Side-chain choices in a minibinder for an Arsenophonus nasoniae protein

The target is a DUF3757 domain-containing protein from Arsenophonus nasoniae, possibly a single domain of it: MIAEKTTVQSFEGGLAIAESQSAPIKFQYCTYRVGVDKTLDMRFTPKNEKEFTIQTVGNLWKEEAGPFGLIYKVCEKTAPENCKFTIRQ

The starting design is a helical minibinder of 89 residues: QSLKKAKLKKKLIEILIKAIRLARKKKKKNPPTSAFEFHKELKNLNMSVEDKLEFLGFLVRLLFRKSNPKEGEKTFKKYRDELIKQENQ

Computed backbone of the complex, before any changes:
Amino acid sequence: MIAEKTTVQSFEGGLAIAESQSAPIKFQYCTYRVGVDKTLDMRFTPKNEKEFTIQTVGNLWKEEAGPFGLIYKVCEKTAPENCKFTIRQ
Amino acid sequence: QSLKKAKLKKKLIEILIKAIRLARKKKKKNPPTSAFEFHKELKNLNMSVEDKLEFLGFLVRLLFRKSNPKEGEKTFKKYRDELIKQENQ
Repeated sequence: MIAEKTTVQSFEGGLAIAESQSAPIKFQYCTYRVGVDKTLDMRFTPKNEKEFTIQTVGNLWKEEAGPFGLIYKVCEKTAPENCKFTIRQ
Repeated sequence: QSLKKAKLKKKLIEILIKAIRLARKKKKKNPPTSAFEFHKELKNLNMSVEDKLEFLGFLVRLLFRKSNPKEGEKTFKKYRDELIKQENQ
């Protein structure tokens, strides 16, 4: 993680992945642009993986079914306020 | 047998995350040709050629959805032919 003198230029998007339609979302990243071909990925890191779930908020998360039952939700080309999620423990 | 399925899904999720992060990293909308570089990871997975092609098609659709679909189609055909050739050896 780059902490000092980093200037976020734009929000590239959020990503949330579940292993199946009924499984909790355990994989989440938000990506910010900090240079021409340079990005910073922000990830929620739980204290205890057994006790958390991620819930995407709003209708701008687009869900796509991946192969093998994977479900991924993508939130792009919008302000980060439109790609919110909550964490339940 | 369930442990093998769990390890396979985790590996596929990691490949998907890497592909999305790489696609987001490039400012230009041309998708990276590194989609072909994931074939080495797919080759080593214990899954059928049909399943590998299904995952490859998903990866290519994801990586090229915002840019040049003709390049995506060309890329898919090249990688498909390489996978089929390797499986016949």

Its first helix lies across the target's strands, from I17 and F27 toward T31 and R33, while its third helix rests against target G66, P67, F68 and Y72. All structures and effects on binding described here come from computational prediction, not from experiment.

Each candidate is compared with the parent sequence, the best design up to that point. Substitutions always refer to the binder, and target residues are marked as such.

In the first helix, L12 touches target F68, and I13 sits against target I17, F27 and L70. What does L12→K + I13→L do?

Prediction: The candidate binds more weakly and has no reliable pose. A charge beside an aromatic ring may be costly, though the reshaped neighbour could also contribute.

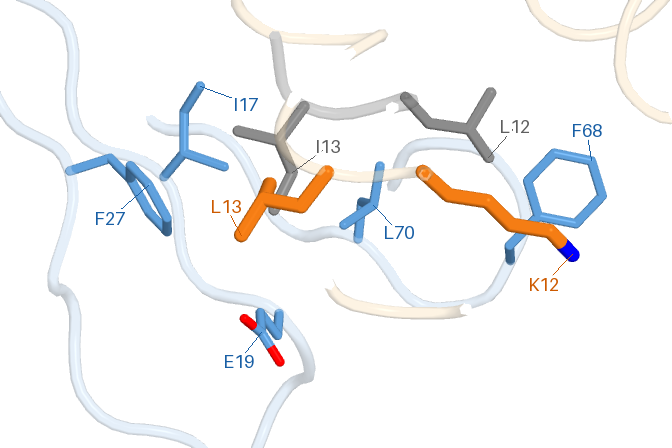
L12→K + I13→L overlaid on the parent's pose near target I17, F27, F68 and L70, with old side chains gray, new ones orange and target residues blue. The close-ups each come from a single predicted structure, whose polar contacts are dashed; some don't hold up in repeat predictions, and the text doesn't count them.

L12 meets target F68, K25 has a backbone hydrogen bond with target R33, and loop residue K26 grazes target R33 and D37. How does L12→F + K25→Y + K26→Q fare?

Prediction: Binding is much weaker, and the model cannot place the binder confidently. Added bulk or lost positive charge near target D37 could be responsible.

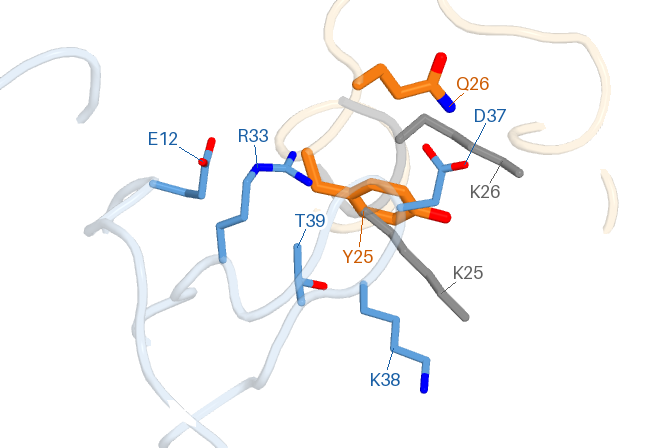
K25→Y + K26→Q beside target R33, D37, K38 and T39.

First-helix L16 leans on target Y72. What follows from L16→F?

Prediction: Affinity is about unchanged, and the parent stays. Phenylalanine meets the same tyrosine, suggesting that either hydrophobic side chain serves.

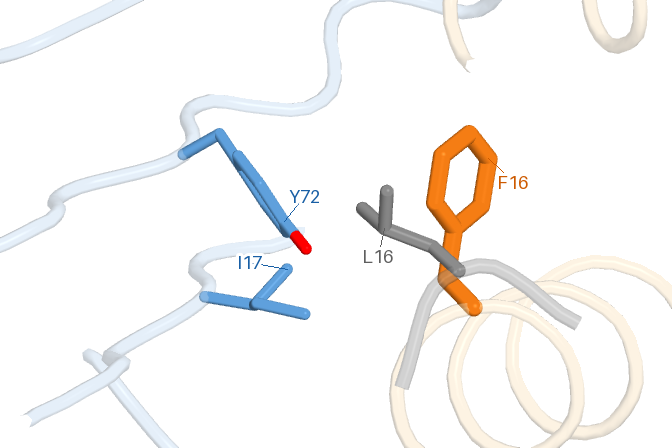
L16→F with target I17 and Y72.

The binder's I17, also in the first helix, contacts target I17 and Y29. What about I17→A?

Prediction: This candidate binds far more tightly and becomes the parent sequence. Alanine still touches target Y29, as R21 now does, while K10 reaches target F27 and E54 reaches target F68. Some hydrogen bonds disappear, but the smaller side chain probably lets the helix settle more comfortably on the strands.

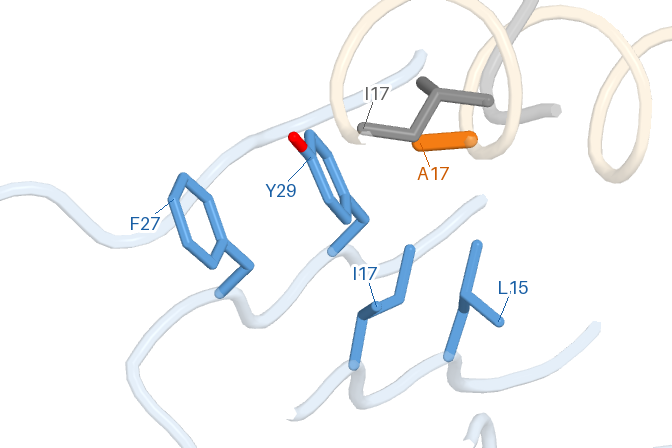
I17→A facing target L15, I17, F27 and Y29.

Late in the first helix, R24 hydrogen-bonds to target T31 and the backbone of target G14, and forms a salt bridge with target E76. E14 only brushes target Y29 and R43, as K26 does target R33 and D37. What happens with E14→D + R24→W + K26→Y?

Prediction: Affinity falls sharply, leaving no trustworthy pose. Tryptophan cannot reproduce arginine's polar network, a likely cause that is not tested separately.

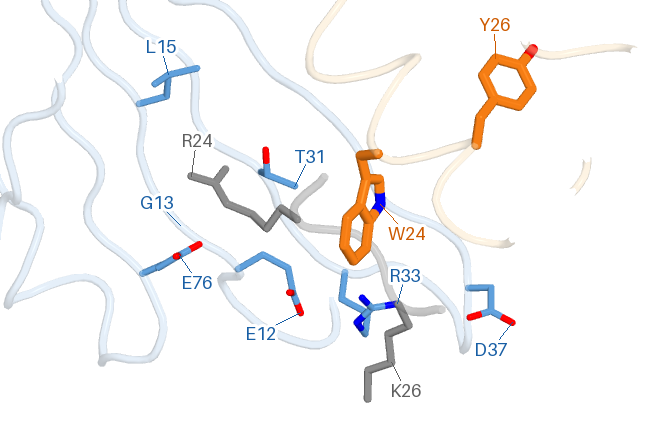
R24→W + K26→Y overlaid on the parent's pose near target G13, T31, R33, D37 and E76.

First-helix I20 nestles against target L15 and Y72. How does I20→F compare?

Prediction: It binds far worse, with its placement uncertain. The spot seems to suit a compact aliphatic group better than a rigid ring.

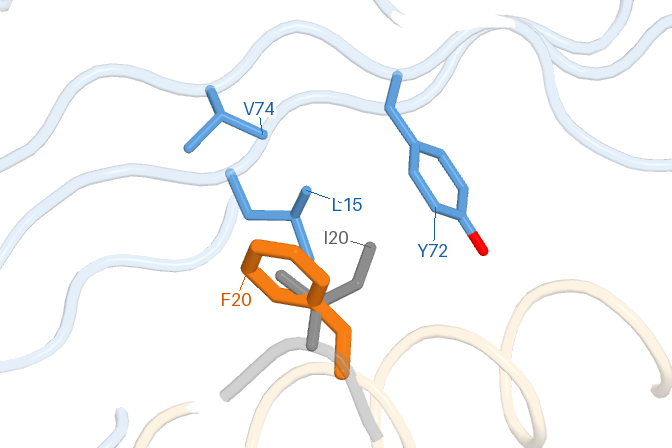
I20→F beside target L15, Y72 and V74.

K9 lies against target E19 and L70, K10 against target F27, and third-helix E54 against target F68. What comes of K9→N + K10→M + E54→Y?

Prediction: The candidate is greatly inferior by the score. Without a dependable pose, the contacts cannot show which substitution is responsible.

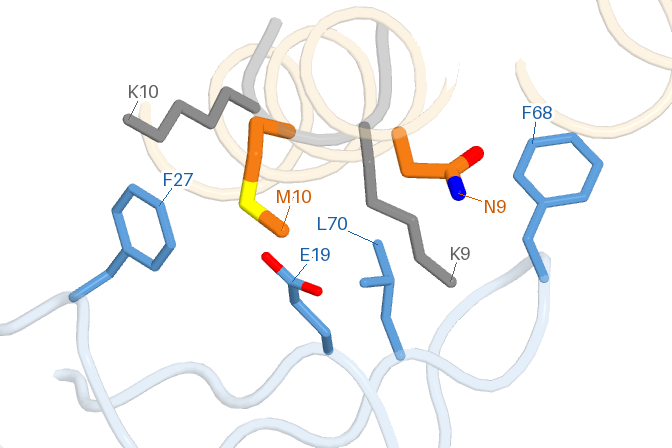
K9→N + K10→M overlaid on the parent's pose near target E19, F27, F68 and L70.

In the loop, K26 skims target R33 and D37, while A35 has no consistent partner. What is the effect of K26→R + A35→S?

Prediction: Binding is stronger, and both substitutions are carried forward. R26 only grazes target D37, and S35 has no steady contact, so neither explains the gain directly. Elsewhere, L16 picks up target I17 and K9 regains a hydrogen bond to the backbone of target F68.

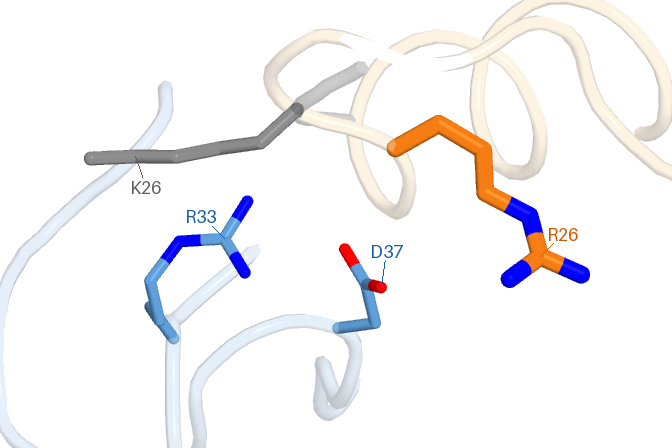
K26→R near target R33 and D37.

Early in the first helix, K9 now touches target E19 and hydrogen-bonds to the backbones of target E19 and F68. What does K9→L change?

Prediction: Affinity drops steeply, and no convincing pose emerges. Shorter, branched leucine may fit poorly where a long, flexible chain lay.

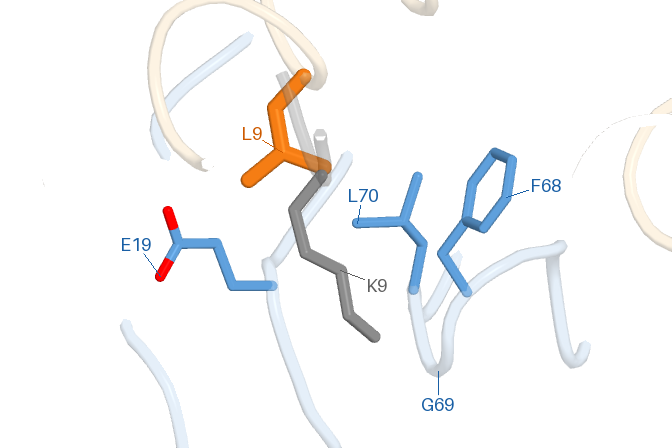
K9→L near target E19, F68, G69 and L70.

K10 currently has no lasting contact, K25 touches target D37, and third-helix F58 covers target G66, P67 and Y72. How does K10→S + K25→S + F58→W perform?

Prediction: It binds more weakly. S25 touches target T39 instead of D37, and W58 trades target Y72 for A65. L16 also loses target Y72, so poorer packing on that ring may contribute.

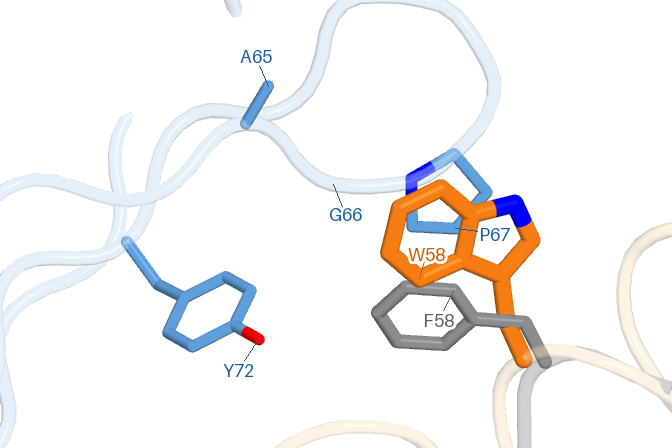
F58→W with target A65, G66, P67 and Y72.

Consider K9 again, with its hydrogen bonds to the backbones of target E19 and F68. What does K9→M do?

Prediction: Binding is roughly level, and the parent is retained. Methionine lies against target E19 and L70 without those hydrogen bonds. Taken with the leucine result, this suggests that a long, unbranched shape matters more than charge here.

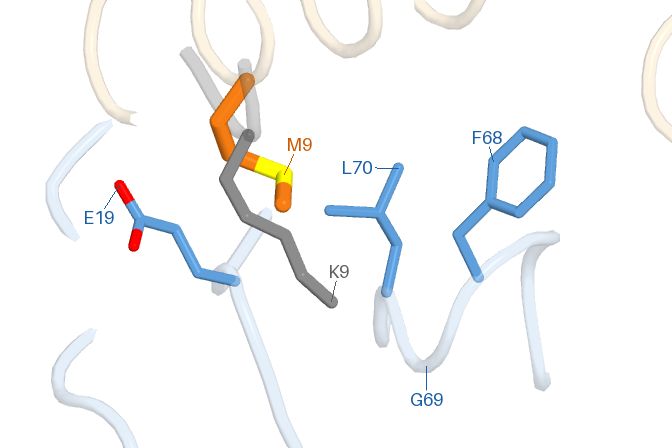
K9→M near target E19, F68, G69 and L70.

K25 contacts target D37, third-helix D51 contacts target F68, and loop residue N68 has no regular partner. What results from K25→R + D51→N + N68→D?

Prediction: Affinity rises, making this the new parent sequence. R25 spreads across target D37, K38 and T39 and has a backbone hydrogen bond with target R33. N51 keeps target F68, and D68 still lacks a steady contact. Arginine's broader reach is a plausible reason, although the substitutions are not separated.

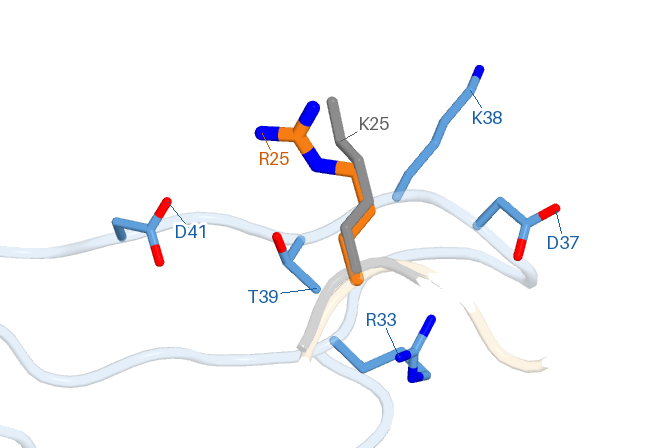
K25→R among target R33, D37, K38, T39 and D41.

I20 rests on target L15 and Y72, and F58 on target G66, P67 and Y72. Where does I20→R + F58→V lead?

Prediction: The candidate binds much worse, and the pose shifts. R20 keeps the old partners and adds a salt bridge to target E64, but V58 touches only target P67 and F68, and L16 leaves target Y72. The new charge pair apparently cannot offset the disturbed hydrophobic packing.

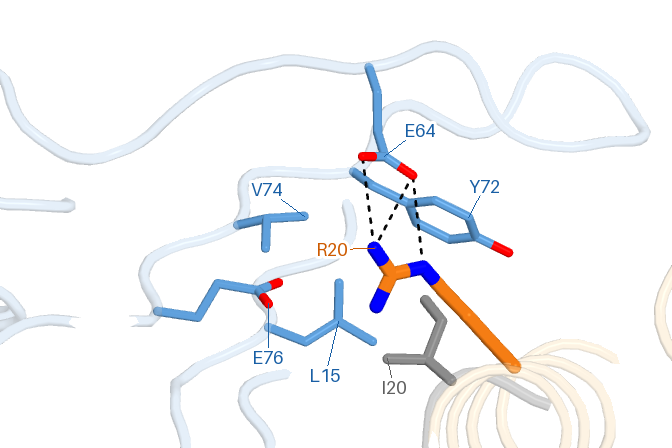
I20→R with target L15, E64, Y72 and V74.

R25 engages target R33, D37, K38 and T39, loop residue N44 has no stable contact, and N51 touches target F68. What about R25→S + N44→F + N51→D?

Prediction: Binding is weaker. S25 keeps target R33 and T39 but loses D37 and K38, D51 still meets target F68, and F44 finds no steady partner. This fits a preference for a long side chain at 25 without proving it.

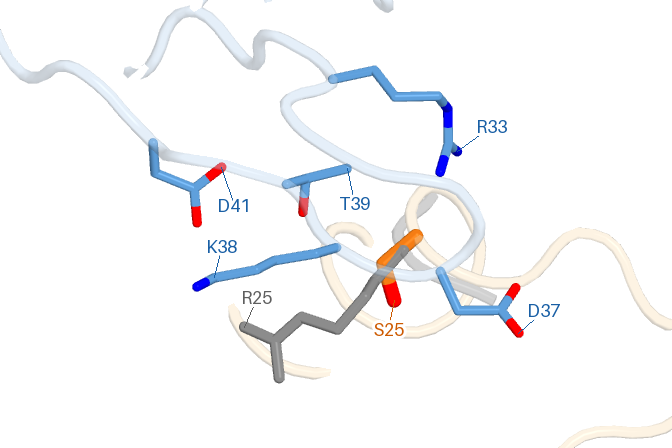
R25→S among target R33, D37, K38, T39 and D41.

L12 sits against target F68, and A17 now sits against target F27. How does L12→M + A17→L turn out?

Prediction: Affinity falls a long way. M12 reaches target P67, F68 and L70, and L17 meets target I17 and Y29, while L16 loses target I17. Renewed bulk at 17 is the likelier cause, given the earlier result with alanine alone.

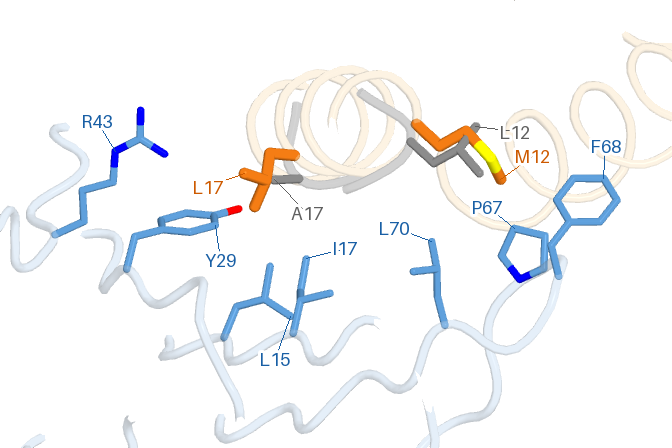
L12→M + A17→L with target I17, Y29, P67, F68 and L70.

R21 forms a salt bridge with target D41, R24 bonds to target G14, T31, R33 and E76, and loop residue R65 just skirts target E76. What happens with R21→Y + R24→Y + R65→Y?

Prediction: The candidate is far inferior by the score and cannot be positioned with confidence. Tyrosine cannot form either salt bridge, which probably contributes.

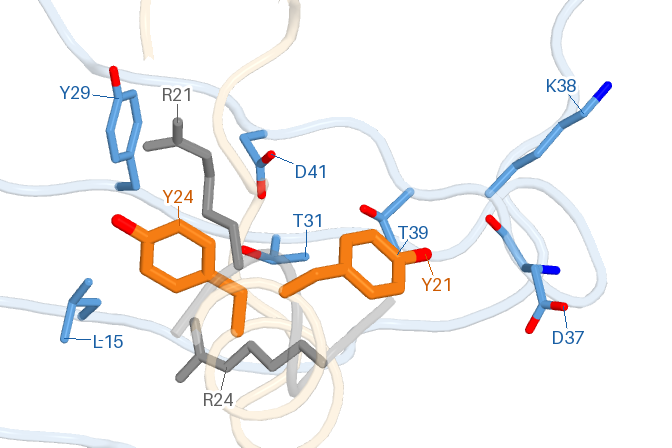
R21→Y + R24→Y overlaid on the parent's pose near target Y29, T31, D37 and D41.

The best design overall carries I17→A + K25→R + K26→R + A35→S + D51→N + N68→D: QSLKKAKLKKKLIEILAKAIRLARRRKKKNPPTSSFEFHKELKNLNMSVENKLEFLGFLVRLLFRKSDPKEGEKTFKKYRDELIKQENQ

It is predicted to bind far more tightly than the start, with a confidently modelled interface.

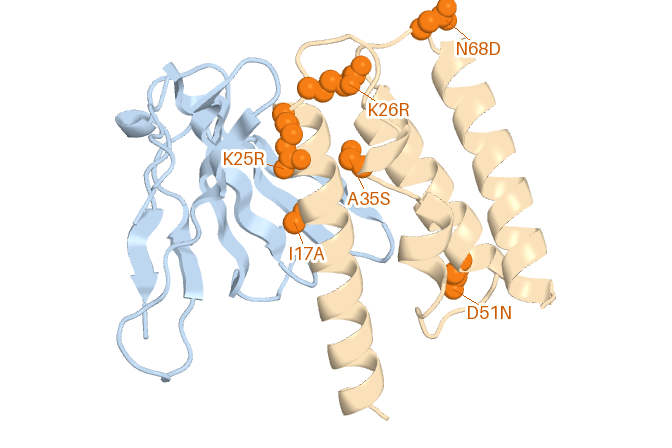
The final complex, with the target pale blue, the binder pale orange and side chains that differ from the start as orange spheres.

The predictions favor a first helix with a hydrophobic middle and an arginine-rich end. Single substitutions give the clearest guidance: small alanine at 17, isoleucine rather than phenylalanine at 20, leucine or phenylalanine at 16, and lysine or methionine rather than leucine at 9.

On the less direct evidence of combined substitutions, they favor L12 and I13 against target F68 and the nearby strands, F58 over target P67 and Y72, and arginines at 21, 24 and 25 toward target D41, E76 and D37, respectively. They argue against bulk at 17, aromatic rings in place of R21 or R24, short side chains at 25, and changes that pull the binder off target Y72.